User: The target is 2,4-dihydroxyhept-2-ene-1,7-dioic acid aldolase from candidate division WS6 bacterium GW2011_GWF2_39_15, possibly just one domain: MNVNTYIKEFDKWSALKKSIEKRSVIPYFKEKDIWWINMGVNIGYEEDGKGEEFKRPVLILKKLGKYSFLGIPLSTKIKERIGYLKLYFKGEIVSAIISQMRIYSTKRILRKMGRIDNNQFDRIKGDIWKMYFCPPNITKGVKGY

The starting design is a 63-residue minibinder: SEEEVRALLRSAYISLVLDDLKPTKEQAERLKRAYNSPAGRRFRRNSFYRQLFKAFVIEAENR

How does it sit?

Expert: All structures and effects here are computed rather than measured. The binder's first helix lies along a target helix bearing Lys125, Ile128, Trp129, Tyr132 and Phe133. Its fourth helix runs from there to target strands carrying Leu64, Leu70 and Ile103. This design is our template until a mutant improves on it.

User: Tell me what swapping binder Glu59 to Ala does to affinity.

Expert: Predicted affinity is about unchanged. This fourth-helix glutamate rests on target Leu64 and hydrogen-bonds to the Gly65 backbone. Alanine does neither, but binder Asn62 gains a bond to the Leu64 backbone, which may compensate.

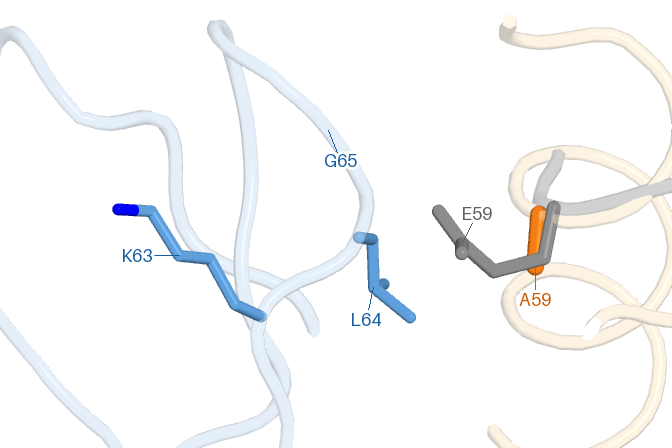
Glu59 to Ala near target Lys63, Leu64 and Gly65, with the old side chain gray, the new one orange and target residues blue. Each close-up shows one of several predicted models, with close polar atoms joined by dashes; a bond that most other predictions lack is treated as absent in the text.

User: Is Gln51 to Thr likely to gain or lose affinity?

Expert: Likely neither. On the fourth helix, threonine keeps glutamine's contacts with target Met101 and Arg102 and trades a hydrogen bond to the Ile103 backbone for packing against that residue. The bond looks dispensable.

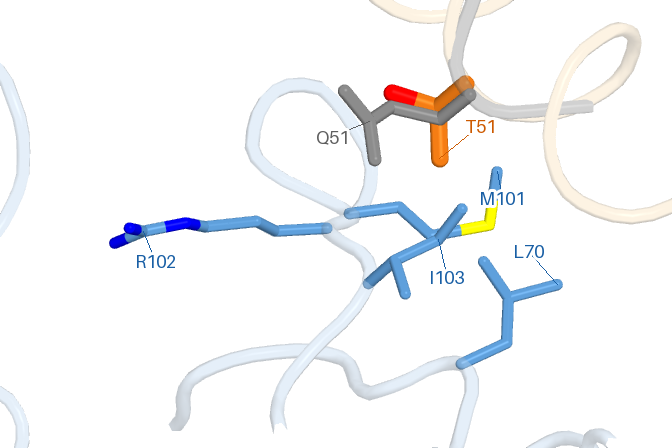
Gln51 to Thr near target Met101, Arg102 and Ile103.

User: Does binding survive Val17 to Trp intact?

Expert: No, it is predicted to weaken. This first-helix valine sits against target Leu61 and Lys125. Tryptophan also reaches Lys62, but binder Leu9, Leu16 and Leu18 lose their packing on target Phe133, Lys62 and Lys125, respectively. The bulky ring may push the helix out of place.

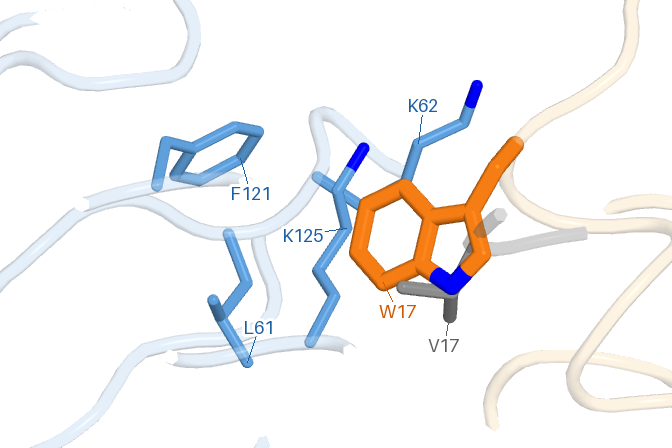
Val17 to Trp near target Leu61, Lys62 and Lys125.

User: Does Val17 to Ile disrupt association?

Expert: No, the prediction favors association, and this mutant becomes the template. Isoleucine keeps target Leu61 and Lys125 and adds Lys62, without tryptophan's losses. One extra carbon seems to fill the space between the leucine and the lysines' nonpolar stems without crowding it.

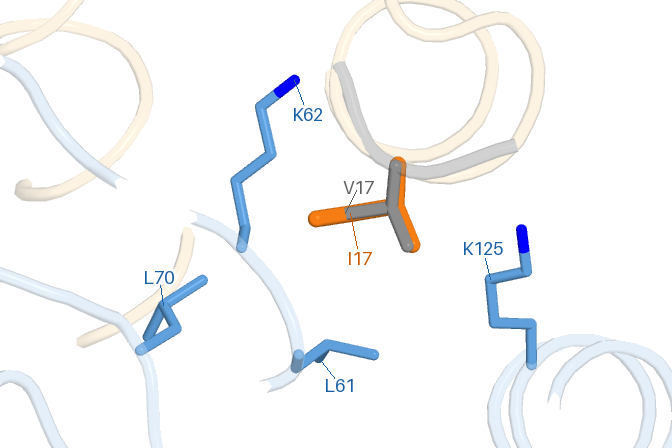
Val17 to Ile near target Leu61, Lys62 and Lys125.

User: What happens when the binder carries Gln51 to Lys and Glu59 to Arg?

Expert: Predicted binding deteriorates sharply, and no reliable placement emerges. Gln51 normally lies against target Arg102, and Glu59 near Lys63, so added positive charge could be repelled at either site. Neither swap can be singled out.

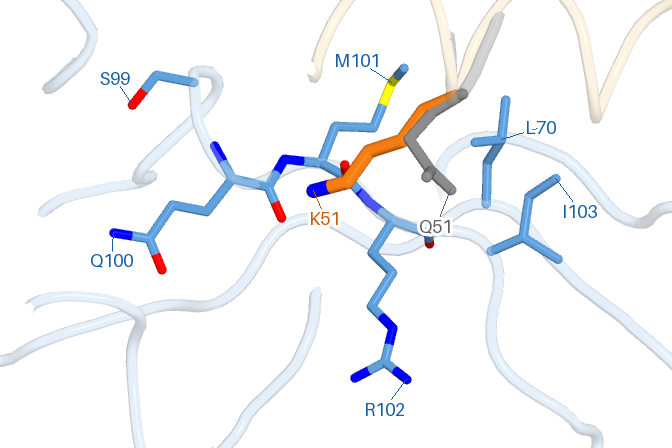
Gln51 to Lys, overlaid on the template's pose, near target Met101, Arg102 and Ile103.

User: What do Asp19 to Val and Ala55 to Val together do to affinity?

Expert: They lower predicted affinity. Position 19, on the first helix, makes no lasting target contact either way. On the fourth, Val55 adds target Ile103 to alanine's partners, Leu64 and Leu70. However, binder Leu16 loses its packing on target Lys62, and Glu59 its bond to Gly65. Crowding at 55 is plausible, though the other swap may contribute.

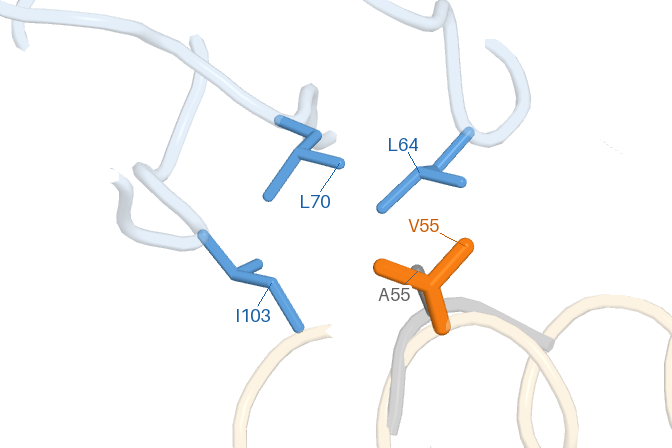
Ala55 to Val near target Leu64, Leu70 and Ile103.

User: Assess whether Tyr49 to Pro gains or loses affinity.

Expert: It likely loses affinity. The tyrosine lies against target Tyr132 and Phe133 and hydrogen-bonds to the Tyr132 backbone. Proline keeps none of this, and binder Ile17 slips off target Leu61. Lacking a backbone NH, proline may also disturb the fourth helix.

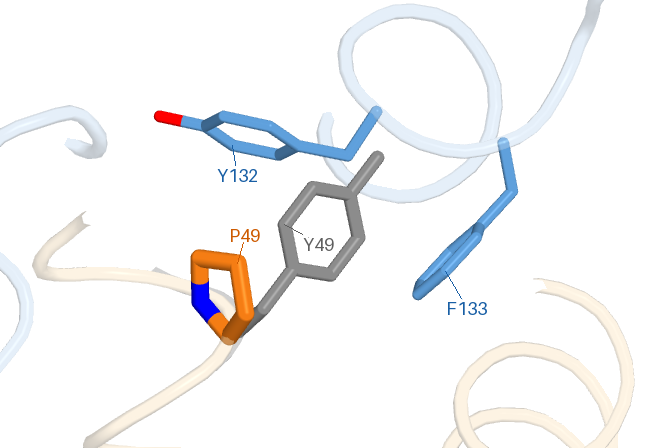
Tyr49 to Pro near target Tyr132 and Phe133.

User: Does binding hold up with Tyr13 to Phe?

Expert: Yes, it is predicted to stay intact. Removing the hydroxyl costs this first-helix residue its hydrogen bond to the backbone of target Lys125, but the ring still meets Ile128, Trp129 and Phe133. The ring apparently does most of the work.

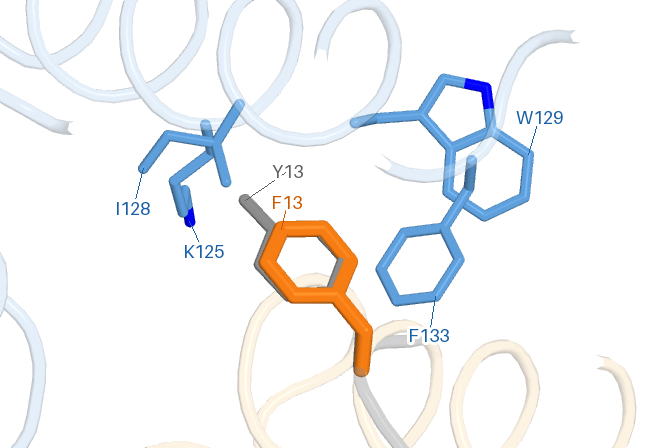
Tyr13 to Phe near target Lys125, Ile128, Trp129 and Phe133.

User: Does Ala39 to Ser disturb association?

Expert: No, modelled association is essentially unaffected. Neither side chain makes lasting contact with the target from this spot on the third helix.

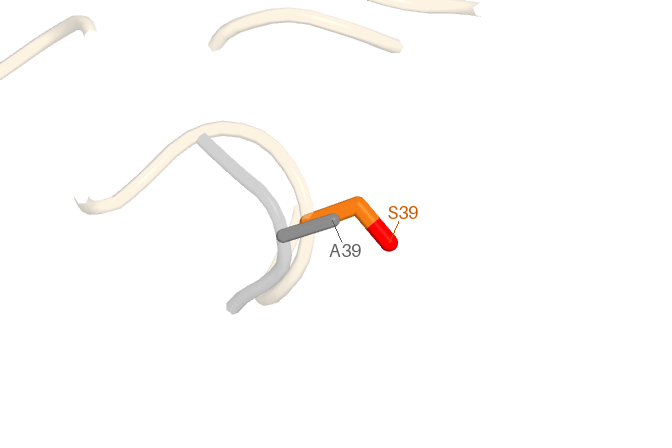
Ala39 to Ser, with no target residue close enough to draw.

User: What happens with Leu18 to Ile plus Gln51 to Asn?

Expert: Binding probably stays level. On the first helix, isoleucine leans on target Lys125 as leucine does. The shorter Asn51 loses target Met101 but keeps Arg102 and the bond to the Ile103 backbone. Both swaps largely preserve the original chemistry.

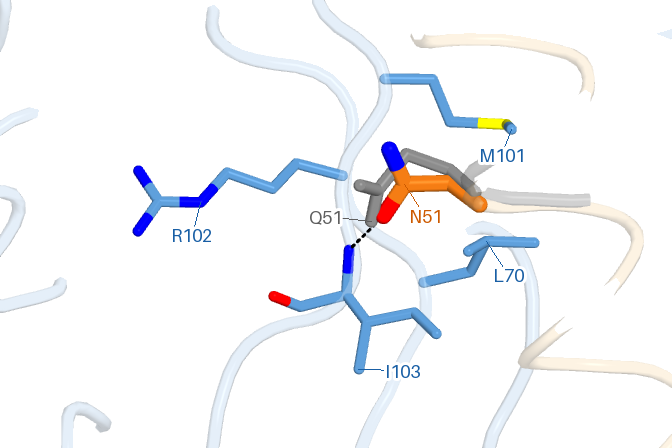
Gln51 to Asn near target Met101, Arg102 and Ile103.

User: Tell me how Asn62 to Leu affects affinity.

Expert: Predicted affinity hardly moves. This binder loop residue only grazes target Leu64 and Gly65 in either form, so a hydrophobic side chain presumably finds little to bury itself against.

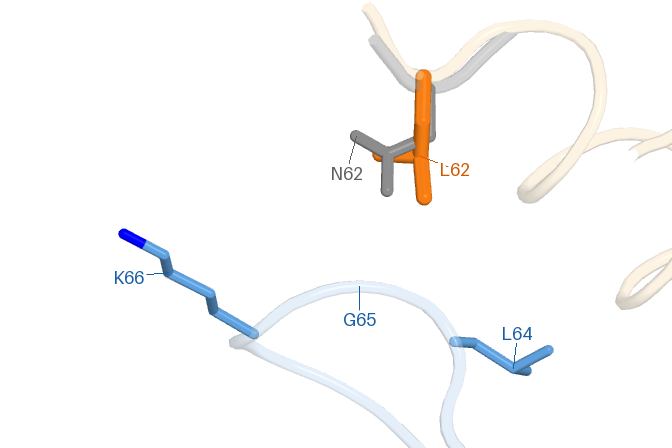
Asn62 to Leu near target Leu64, Gly65 and Lys66.

User: Is Leu52 to Val likely to gain or lose affinity?

Expert: Likely to lose it. Both side chains touch target Phe133 from the fourth helix, but with valine, binder Leu9 no longer does. Shorter and less suited to helices, valine may loosen the cluster around that ring.

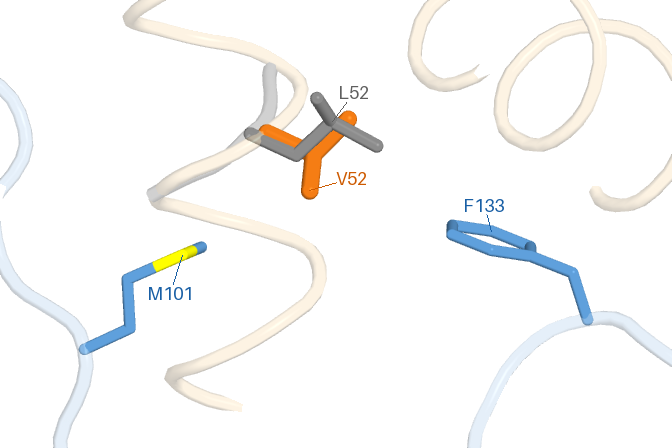
Leu52 to Val near target Met101 and Phe133.

User: Does binding survive Ala55 to Glu?

Expert: No, it is predicted to weaken drastically, with no dependable bound arrangement. Alanine's methyl faces target Leu64 and Leu70. Glutamate would force a larger, charged group against that hydrophobic patch, probably at the cost of shedding its water.

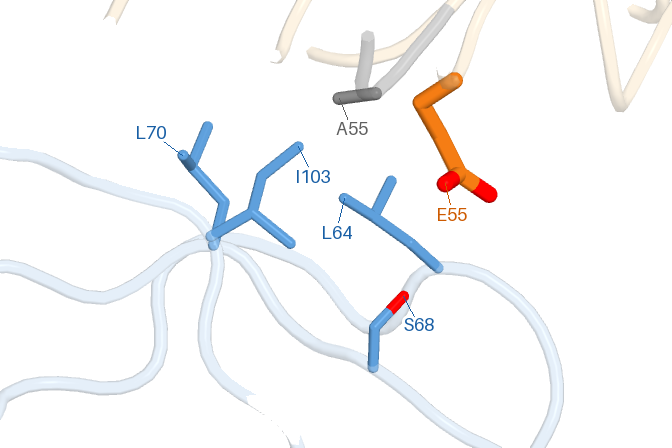
Ala55 to Glu near target Leu64, Ser68, Leu70 and Ile103.

User: Does Leu9 to Gln disrupt association?

Expert: Yes, severely in the prediction, which cannot place the binder with confidence. Leucine meets target Phe133 from the first helix. A polar amide likely suits that hydrophobic cluster poorly and might also unsettle the binder's own fold.

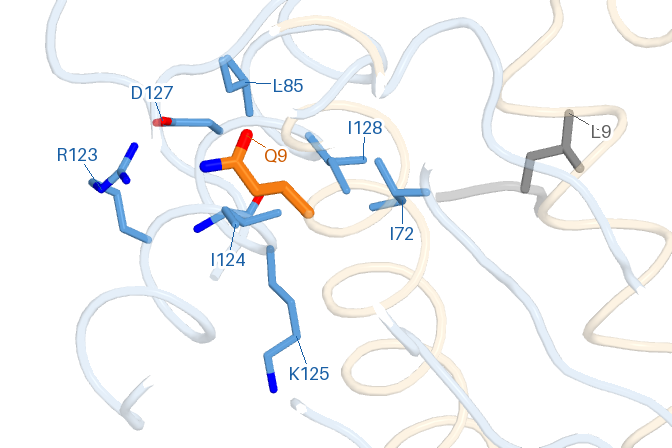
Leu9 to Gln, overlaid on the template's pose, with target Ile124, Lys125 and Ile128 among the residues drawn.

User: What happens when the binder carries Asp20 to Thr?

Expert: Binding probably deteriorates greatly, and the modelled pose becomes uncertain. This loop aspartate forms a salt bridge with target Lys62, despite lying near the like-charged Glu31. Neutral threonine cannot supply that pairing, which suggests the attraction outweighs the repulsion.

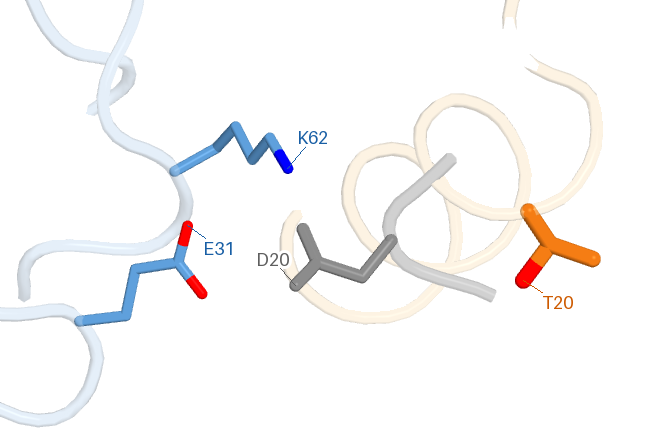
Asp20 to Thr, overlaid on the template's pose, near target Glu31 and Lys62.

User: What do Leu9 to Ala and Glu59 to Asp do to affinity?

Expert: Together they reduce predicted affinity. Ala9 scarcely reaches target Phe133, while Asp59 loses the Gly65 bond and merely brushes Lys62, Lys63 and Leu64. Binder Ala55 gains contact with target Ile103. Since Glu59 to Ala is tolerated, position 9 is the likelier cause, but this pair cannot establish that.

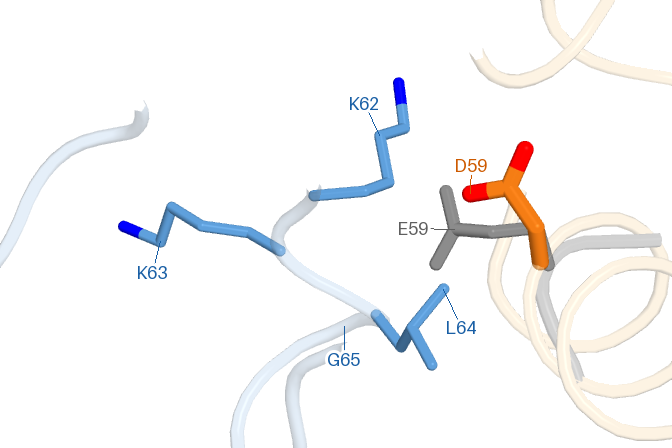
Glu59 to Asp near target Lys62, Lys63, Leu64 and Gly65.

User: Assess Arg6 to Phe with Ile14 to Arg: a gain or a loss?

Expert: Likely a gain in affinity, and this mutant becomes the template. In the outgoing template, both first-helix residues only skim the target, Arg6 at Tyr132 and Phe133, and Ile14 at Trp129. Now Phe6 settles against Phe133 and Ile138, while Arg14 and binder Leu18 both pack against Trp129. Phenylalanine may extend the hydrophobic cluster, and arginine pairs well with aromatic rings, but their contributions cannot be separated.

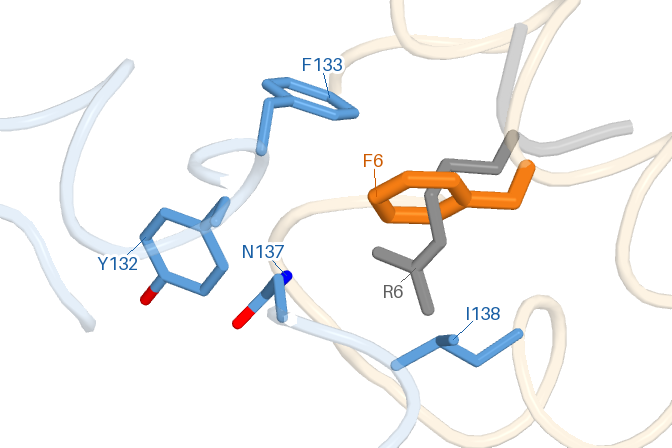
Arg6 to Phe near target Tyr132, Phe133 and Ile138.

User: Does binding stay intact with Ala55 to Gly?

Expert: Yes, it is expected to hold. Glycine gives up the packing on target Leu64 and Leu70, keeping only faint contact with Leu64 and Ile103, while binder Asn62 gains contact with target Gly65. Staying small seems to matter more here than the methyl itself.

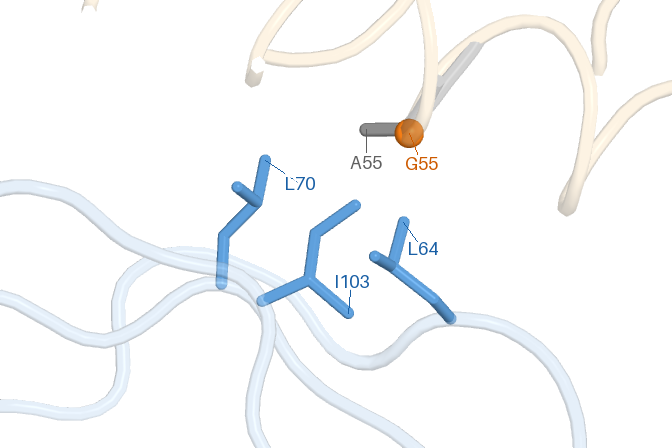
Ala55 to Gly near target Leu64, Leu70 and Ile103.

User: Does Tyr13 to Trp disrupt association?

Expert: Yes, predicted association weakens. Tryptophan keeps target Ile128, Trp129 and Phe133 and adds packing on Leu61 and Lys125. It loses the backbone hydrogen bond, and binder Leu52 comes away from Phe133. Phenylalanine manages without that bond, so excess bulk is the likelier explanation.

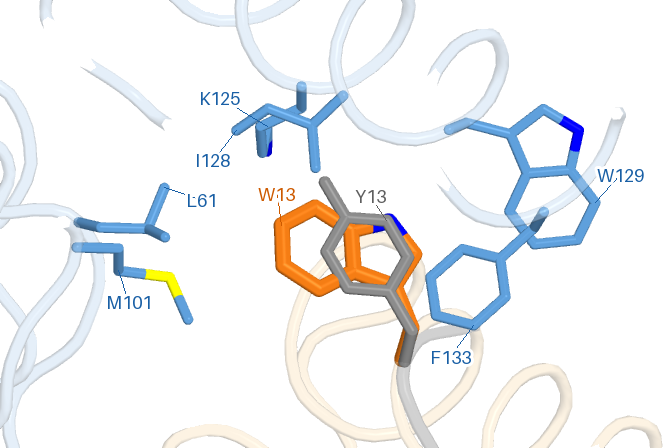
Tyr13 to Trp near target Leu61, Lys125, Ile128, Trp129 and Phe133.

User: Which design comes out best?

Expert: The template carrying Arg6 to Phe, Ile14 to Arg and Val17 to Ile: SEEEVFALLRSAYRSLILDDLKPTKEQAERLKRAYNSPAGRRFRRNSFYRQLFKAFVIEAENR

Its predicted binding is far better than the starting design's, and its interface is modelled with confidence.

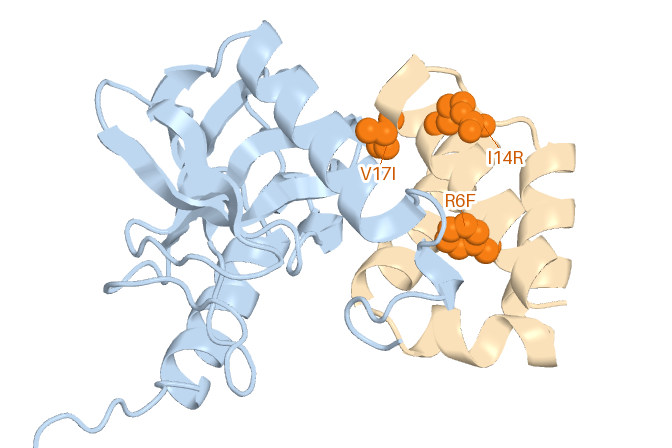
The final complex, with the target pale blue, the binder pale orange and the side chains that differ from the start as orange spheres.

User: So what does this target want from a binder?

Expert: The predictions favor close hydrophobic and aromatic packing around target Trp129, Tyr132 and Phe133. That means tyrosine or phenylalanine at binder position 13, tyrosine at 49, leucine at 52, and the combination of Phe6 and Arg14. Leucine is also favored at 9, although it is not among the final design's steady contacts. Binder Arg10 and Phe48 touch this patch too, but are untested.

Near target Leu61, Lys62 and Lys125, the predictions favor isoleucine at binder position 17 and a salt-bridging aspartate at 20. Facing target Leu64 and Leu70, position 55 does best small, as alanine or glycine. Binder positions 39, 51, 59 and 62 tolerate some change.

They disfavor tryptophan at 13 or 17, glutamine at 9, threonine at 20, proline at 49, valine at 52, glutamate at 55, and positive charges at 51 and 59 together. Reaching more target residues appears to help only when the surrounding packing stays in place.